Student: What is the target, and where does the binder sit?

Tutor: It is a VOC family protein from Alphaproteobacteria. The site consists mainly of strands and their neighbouring loops, which a 66-residue minibinder meets chiefly with a helix and a strand.

Student: Here is the target: MMQLTPFLPVRDVEEAVRFYEAVLGFKCTARRAGYAHLKRDQVALRIISAAAGKDMGSPDSQLHLYVDVDDVDQLYNELKEALSELPENRCKPLFNTTYGRREFHVIDNDVTLISFGSPQKREFE

And the starting binder: MDEKIKYMFELNDKMKKMIFEALKDDPPLLMFLIIVGPKEGIFLAIIVFRNGSVKVRKFPLPKLPR

Modelled complex:
């Protein structure tokens, strides 16, 4: 059985760990020079120092991450106070997509776009 | 100042639309989307499913207004 945990390149590992812990509710489970392992629920991420001089801001080379969660509304409500402290353009609040998901998006300090999503629910009354 | 970020959100939306339409009823747990460079005109989706299986799919990079 194969397990894939992505490496997210960052300019500063300690700053990235603080962001993912404080804003997105991840837990740092291992840390070394230039490397950290983060986990939240069933999702794990590996933070690695980016090469010096890497252009982190290019939209054509940006990393995009999608995480499927059981209840995106509950997750957003849990995180919304911390998310509100980000610059307004780094968080897209909860919305319904055209492909049947309900999502919110966050841009981390190194321009990785992270989406959290759940199936769009039908309204019942 | 928001044009670059707006482009990022629009590109993300279009890429995921293509992926979810291809996946239909088999929802992912985790996905990574990697742009292979502007001249190749493709992106890769690395799709991890809840049973631990992994798919790698290639898609054409969406066109966005310039």
């Amino acid at each position: 059985m194969m397990q894939l945990t992505p490496f997210l390149p960052v300019r500063d590992v300690e700053e990235a760990v603080r962001f993912y812990e404080a804003v997105l509710g991840f837990k740092c489970t291992a840390r070394r020079a230039g490397y950290a392992h983060l986990k939240r629920d069933q999702v794990a991420l590996r933070i690695i120092s980016a090469a010096a001089g890497k252009d982190m801001g290019s939209p054509d080379s940006q990393l995009h991450l999608y995480v499927d969660v059981d209840d995106v509304d509950q997750l957003y409500n849990e995180l919304k106070e911390a998310l509100s402290e980000l610059p307004e353009n780094r968080c897209k609040p909860l919305f319904n997509t055209t492909y049947g998901r309900r999502e919110f998006h966050v841009i981390d300090n190194d321009v990785t776009l992270i989406s959290f999503g759940s199936p769009q629910k039908r309204e019942f009354e | 100042m928001d044009e670059k970020i707006k482009y990022m959100f629009e590109l993300n939306d279009k890429m995921k639309k293509m992926i979810f339409e291809a996946l239909k009823d088999d929802p992912p747990l985790l996905m990574f989307l990697i742009i292979v460079g502007p001249k190749e005109g493709i992106f890769l989706a690395i799709i991890v499913f809840r049973n631990g299986s992994v798919k790698v799919r290639k898609f054409p990079l969406p066109k966005l207004p310039r």

Tutor: All structures and binding effects here are model predictions, so experiments might show something different.

Student: What if the binder's helix takes K to F at position 4, M to L at 8, M to A at 15 and K to H at 16?

Tutor: The predicted effect is negative. Binder K16 forms a salt bridge with target E103 and hydrogen bonds with Y99, H105 and S115, all lost with the shorter histidine. Packing also thins at the other mutated positions, so the blame may be shared.

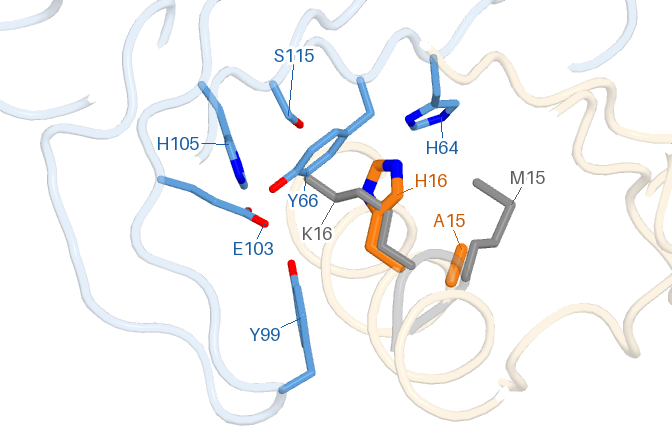
K to H at 16 and M to A at 15 near target H64 and E103, with old side chains gray, new ones orange and target residues blue. Here and below, any dashes link polar atoms that lie close in one sampled model; the text counts only contacts that most of the models share.

Student: And K to E at position 14?

Tutor: The predicted effect is positive, making this mutant the baseline, the design that further mutations build on. Neither side chain steadily touches the target. Nearby binder D13 gains a salt bridge to target K92 but also approaches the like-charged E103, leaving the cause unclear.

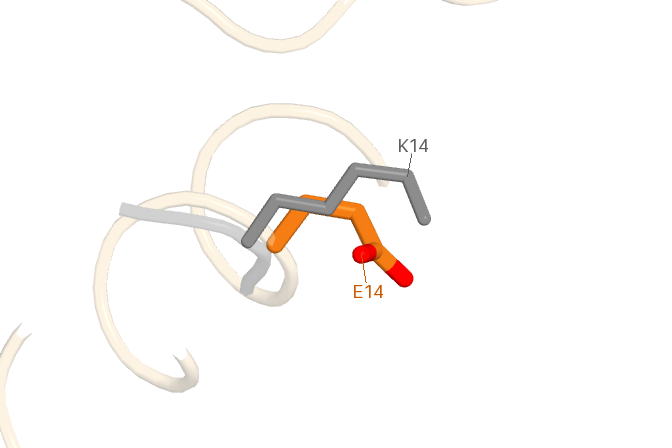
K to E at 14, with no target residue close enough to draw.

Student: What about F to N at position 20?

Tutor: Strongly negative in the prediction. This helix phenylalanine rests against target Y66, Y99 and R101. With small, polar asparagine the binder cannot be placed reliably, suggesting that the ring is an anchor.

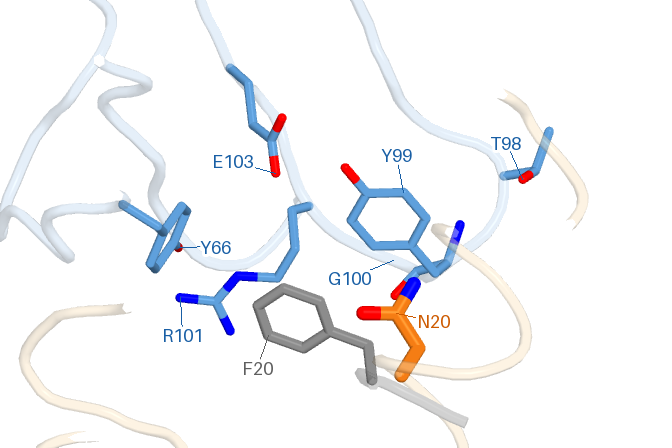
F to N at 20, overlaid on the baseline near target Y66, Y99 and R101.

Student: Suppose we combine K to L at position 4, M to L at 8, F to W at 9 and N to S at 12.

Tutor: A large negative effect is predicted. Tryptophan keeps the old ring's contacts, but serine loses hydrogen bonds to target H64 and S115, and binder L4 cannot bond to target G57. Those polar losses may matter.

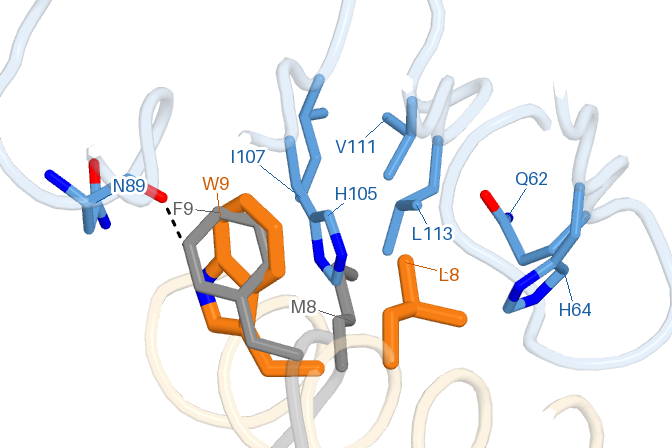
F to W at 9 and M to L at 8, near target Q62, N89 and I107.

Student: How does K to R at position 4 fare?

Tutor: Its predicted effect is strongly negative. Arginine adds a salt bridge to target D55, while binder positions 4 and 8 lose touch with target P59. These changes hardly explain so large a drop.

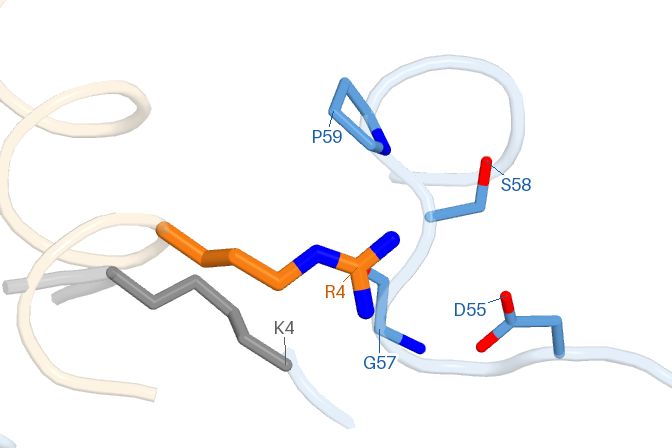
K to R at 4, beside target D55, G57 and P59.

Student: Take I to E at position 5, Y to H at 7, L to W at 29 and R to V at 50.

Tutor: The prediction is sharply negative, with no dependable placement. Glutamate puts charge where isoleucine meets target N89 and I107, and valine cannot replace arginine's salt bridge to target D68. Either could contribute.

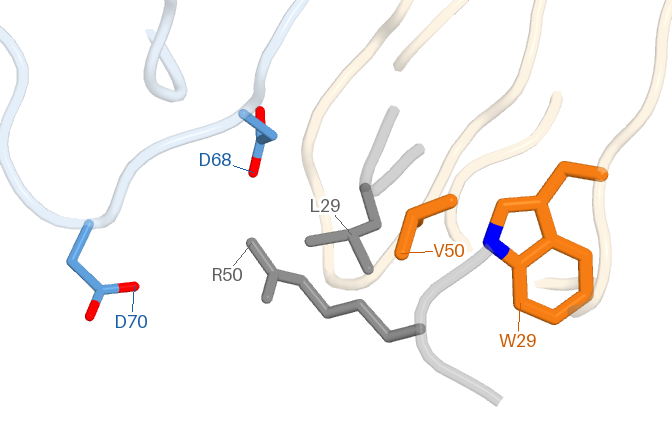
L to W at 29 and R to V at 50, overlaid on the baseline near target D68 and D70.

Student: And P to E at position 27, in a loop?

Tutor: The predicted effect is neutral, so the baseline stays. Proline only grazes target R101, and glutamate finds no lasting partner.

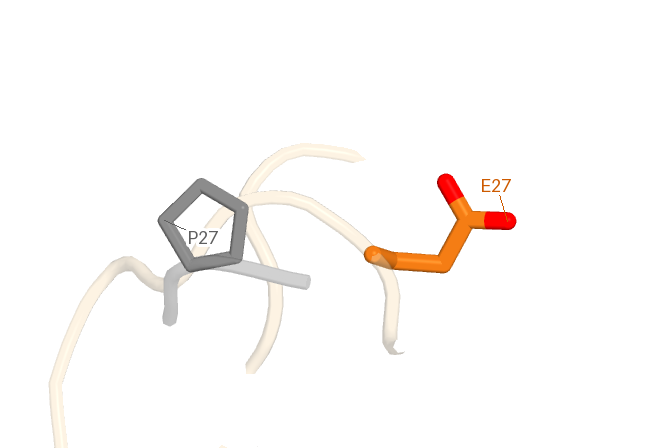
P to E at 27, with the old binder overlaid on the new pose and no target residue in range.

Student: What does V to Y at position 48 do?

Tutor: It has a positive predicted effect and joins the baseline. From the binder's second strand, valine reaches only target L4, whereas tyrosine also covers T5 and P6. The larger ring probably fits this loop more fully.

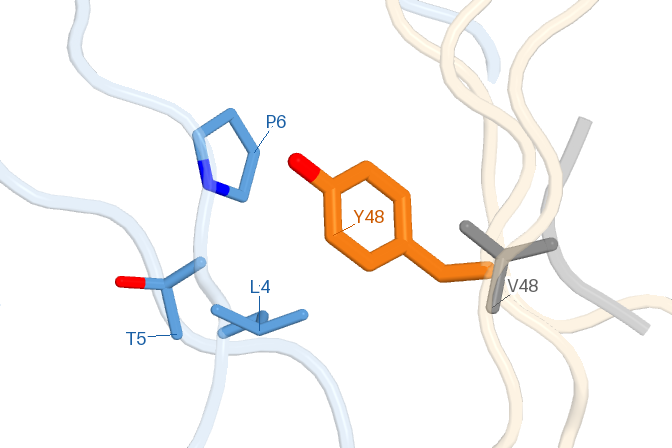
V to Y at 48, against target L4, T5 and P6.

Student: What about K to R at position 4 on this baseline?

Tutor: This time the prediction is essentially unchanged, and lysine stays. It has no steady contact here, while arginine touches target P59. A mutation's effect evidently depends on its background.

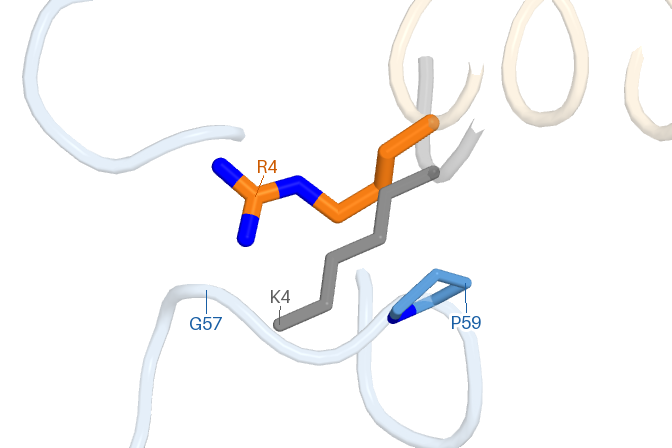
K to R at 4, near target G57 and P59.

Student: Consider D to Q at position 13, L to K at 29, L to M at 30 and Y to W at 48.

Tutor: Together they are predicted to be neutral and are not kept. The binder shifts, with its M30 meeting target L4, P6, V43 and L65, while its W48 trades target T5 and P6 for Q3. Gains and losses may cancel.

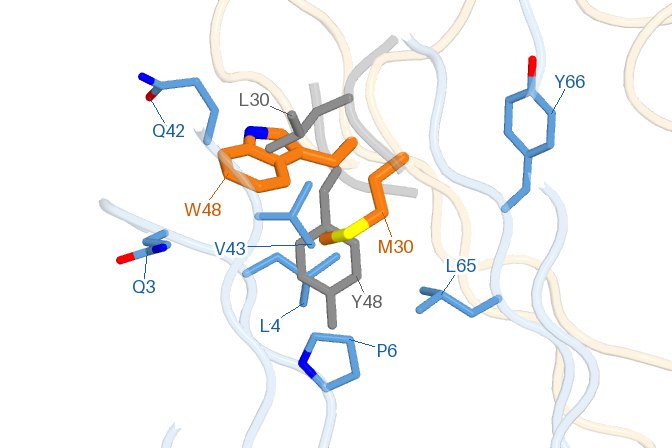
L to M at 30 and Y to W at 48, near target Q3, L4, P6 and L65.

Student: And F to Y at position 9?

Tutor: Neutral again in the prediction, so phenylalanine remains. Tyrosine keeps the packing against target I107 and L113 and adds hydrogen bonds to the backbone of N89 and C91. Such bonds may merely repay the cost of removing water from a hydroxyl.

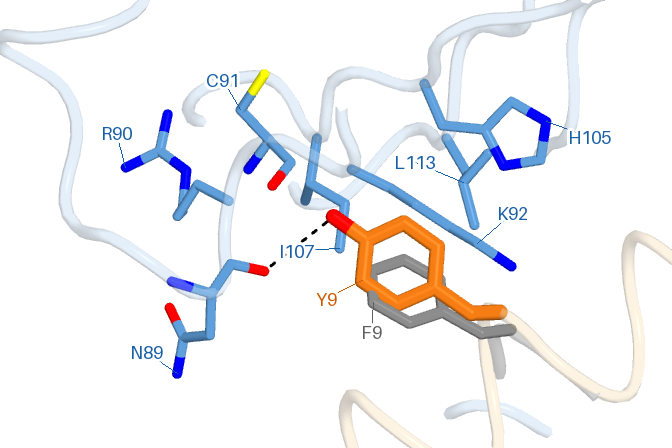
F to Y at 9, among target N89, C91, I107 and L113.

Student: What happens with M to A at position 15, K to Q at 16, F to Q at 20 and Y to H at 48?

Tutor: The predicted effect is heavily negative, and no convincing complex emerges. The mutant removes the charge paired with target E103, the ring against Y66 and Y99, and the methionine beside H64, so no single cause can be assigned.

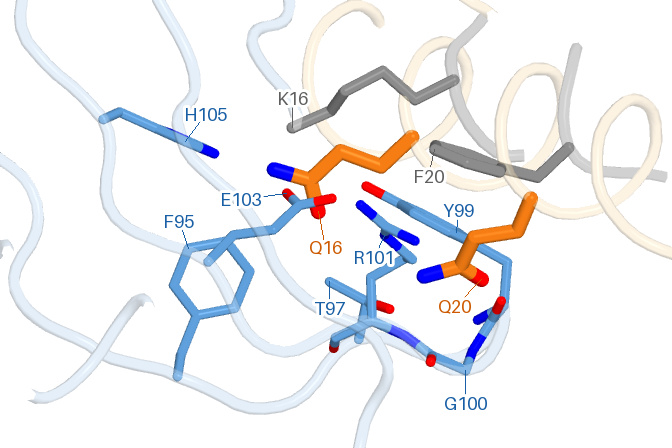
K to Q at 16 and F to Q at 20, overlaid on the baseline near target Y99, R101 and E103.

Student: And F to K at position 20 alone?

Tutor: Also strongly negative, with the predicted placement uncertain. Lysine is long but has no flat face for target Y66 and Y99. As with asparagine, losing the ring is the likely problem.

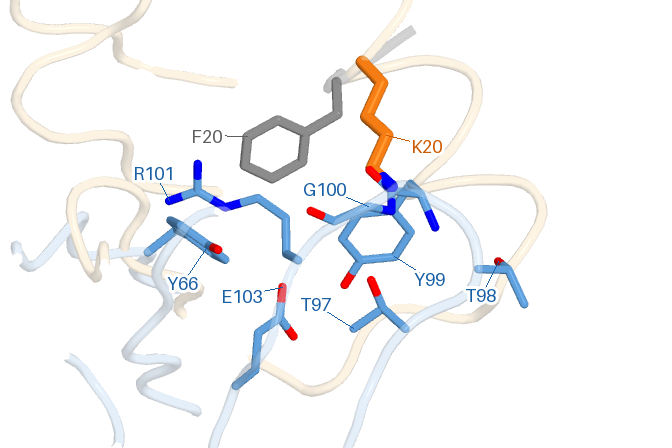
F to K at 20, overlaid on the baseline near target Y66, Y99 and R101.

Student: How about I to V at position 5, Y to H at 7, N to V at 12 and R to F at 50?

Tutor: That gives a large negative predicted effect. Positions 5 and 7 let go of target N89 and P59. Binder V12 cannot hydrogen-bond to target H64, and binder F50 forfeits the salt bridge to target D68. The damage may be cumulative.

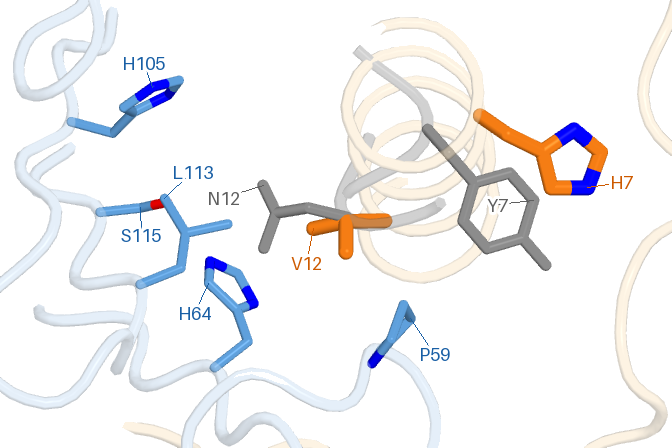
N to V at 12 and Y to H at 7, near target P59, H64 and L113.

Student: Suppose we make K to R at position 4, F to Y at 9, L to I at 29 and I to A at 35.

Tutor: The predicted effect is positive, and all four enter the baseline. Binder R4 pairs with target D55 and bonds to G57, while binder Y9 bonds to target N89's backbone. Isoleucine retains leucine's contacts. Alanine packs less against target L63, perhaps making room for the new backbone bond between binder V36 and target Q62. The first two mutations are neutral separately, so the gain seems to need the others or the combination.

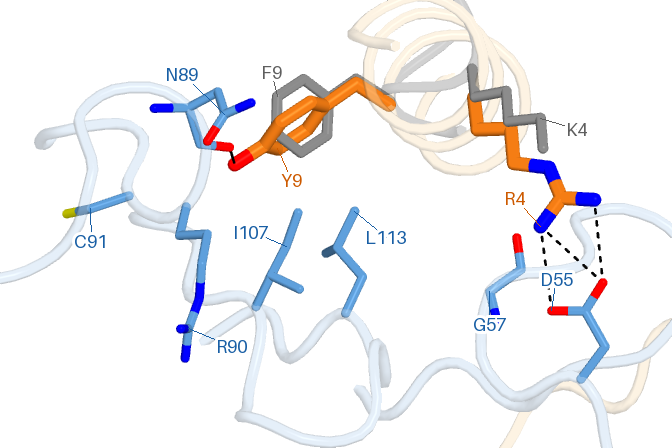
F to Y at 9 and K to R at 4, near target D55, G57 and N89.

Student: What about I to M at position 29?

Tutor: The prediction turns sharply negative. Isoleucine lies against target Y66 and D68. Methionine moves to Q42 and takes over binder L30's backbone bond to target D68, which suggests altered strand pairing.

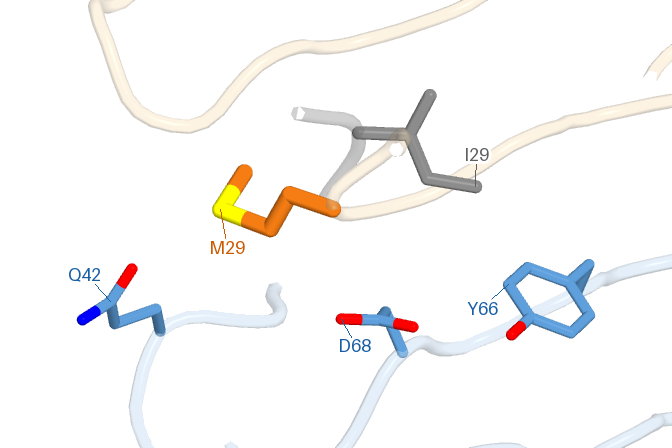
I to M at 29, near target Q42, Y66 and D68.

Student: And N to L at position 12, I to P at 29, L to M at 33 and I to V at 34?

Tutor: Their predicted effect is strongly negative. Leucine loses the hydrogen bond to target H64, valine loses packing there, and proline leaves target Y66 and only brushes D68. Methionine preserves the old contacts, though individual effects cannot be separated.

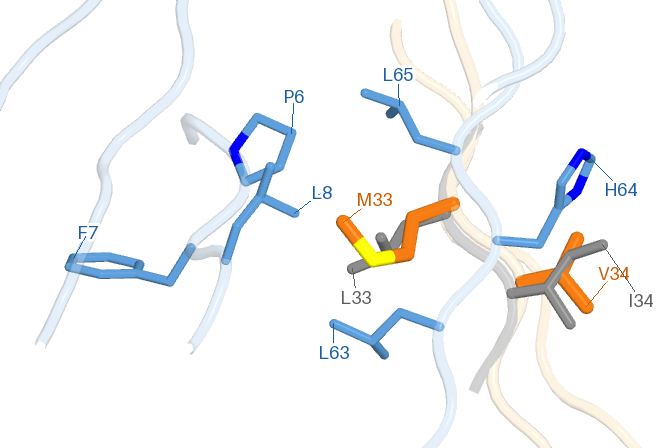
L to M at 33 and I to V at 34, near target P6, L63 and H64.

Student: What comes of F to L at position 32?

Tutor: A large negative effect is predicted. In the binder's first strand, F32 both lies against target Y66 and pairs with its backbone. Leucine does neither, so the ring may hold the strand in position.

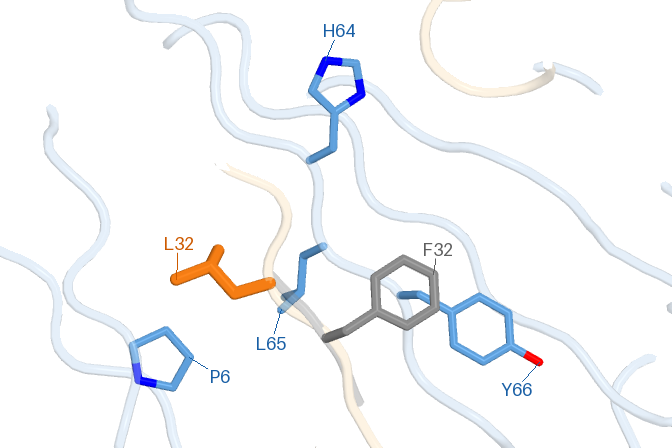
F to L at 32, near target P6, H64 and Y66.

Student: How about R to L at position 4, I to L at 5, A to S at 35 and V to R at 36?

Tutor: The predicted effect is negative. Binder R36 gains a salt bridge to target D60 but loses the backbone bond to Q62, and position 4 gives up target D55 and G57. The new charge pair apparently fails to compensate.

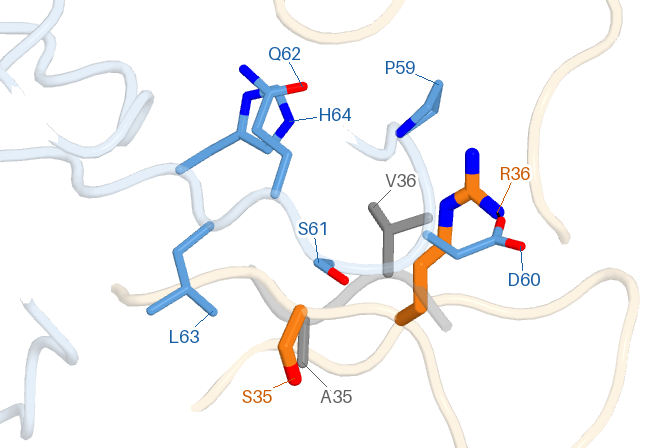
V to R at 36 and A to S at 35, near target D60, Q62 and L63.

Student: Which design comes out best?

Tutor: The one carrying K to R at position 4, F to Y at 9, K to E at 14, L to I at 29, I to A at 35 and V to Y at 48. It is predicted to be far better than the start, with a confidently modelled interface.

Its sequence is: MDERIKYMYELNDEMKKMIFEALKDDPPILMFLIAVGPKEGIFLAIIYFRNGSVKVRKFPLPKLPR

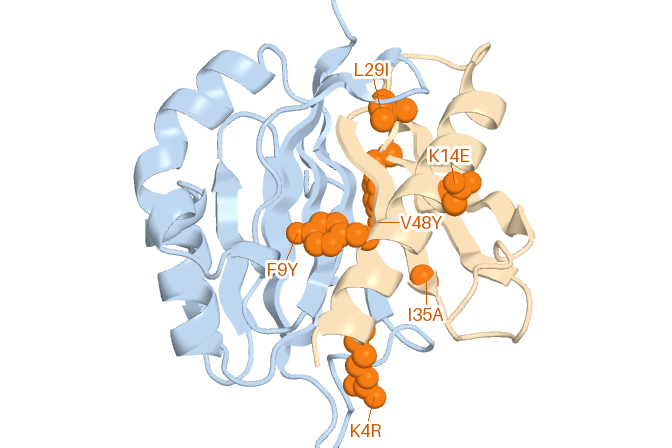
The whole complex, with the target pale blue, the binder pale orange and mutated side chains as orange spheres.

Student: So what does this target want from a binder?

Tutor: On the binder's helix, the predictions favor an aromatic ring at 20 against target Y66 and Y99, lysine at 16 for E103, asparagine at 12 for H64, and hydrophobic bulk at 8 and 9 against I107 and L113.

They also favor a strand paired with the target backbone from Q62 to D68, supported by binder F32 and a branched side chain at 29. Binder Y48 covers target L4 to P6, and binder R50 pairs with target D68. Glutamate at 14 helps for unclear reasons, whereas binder R4, Y9 and A35 show a benefit only within a combination.

The predictions argue against polar replacements at 20, leucine at 32, methionine at 29, and combinations that strip the polar bonds from 12, 16 or 50.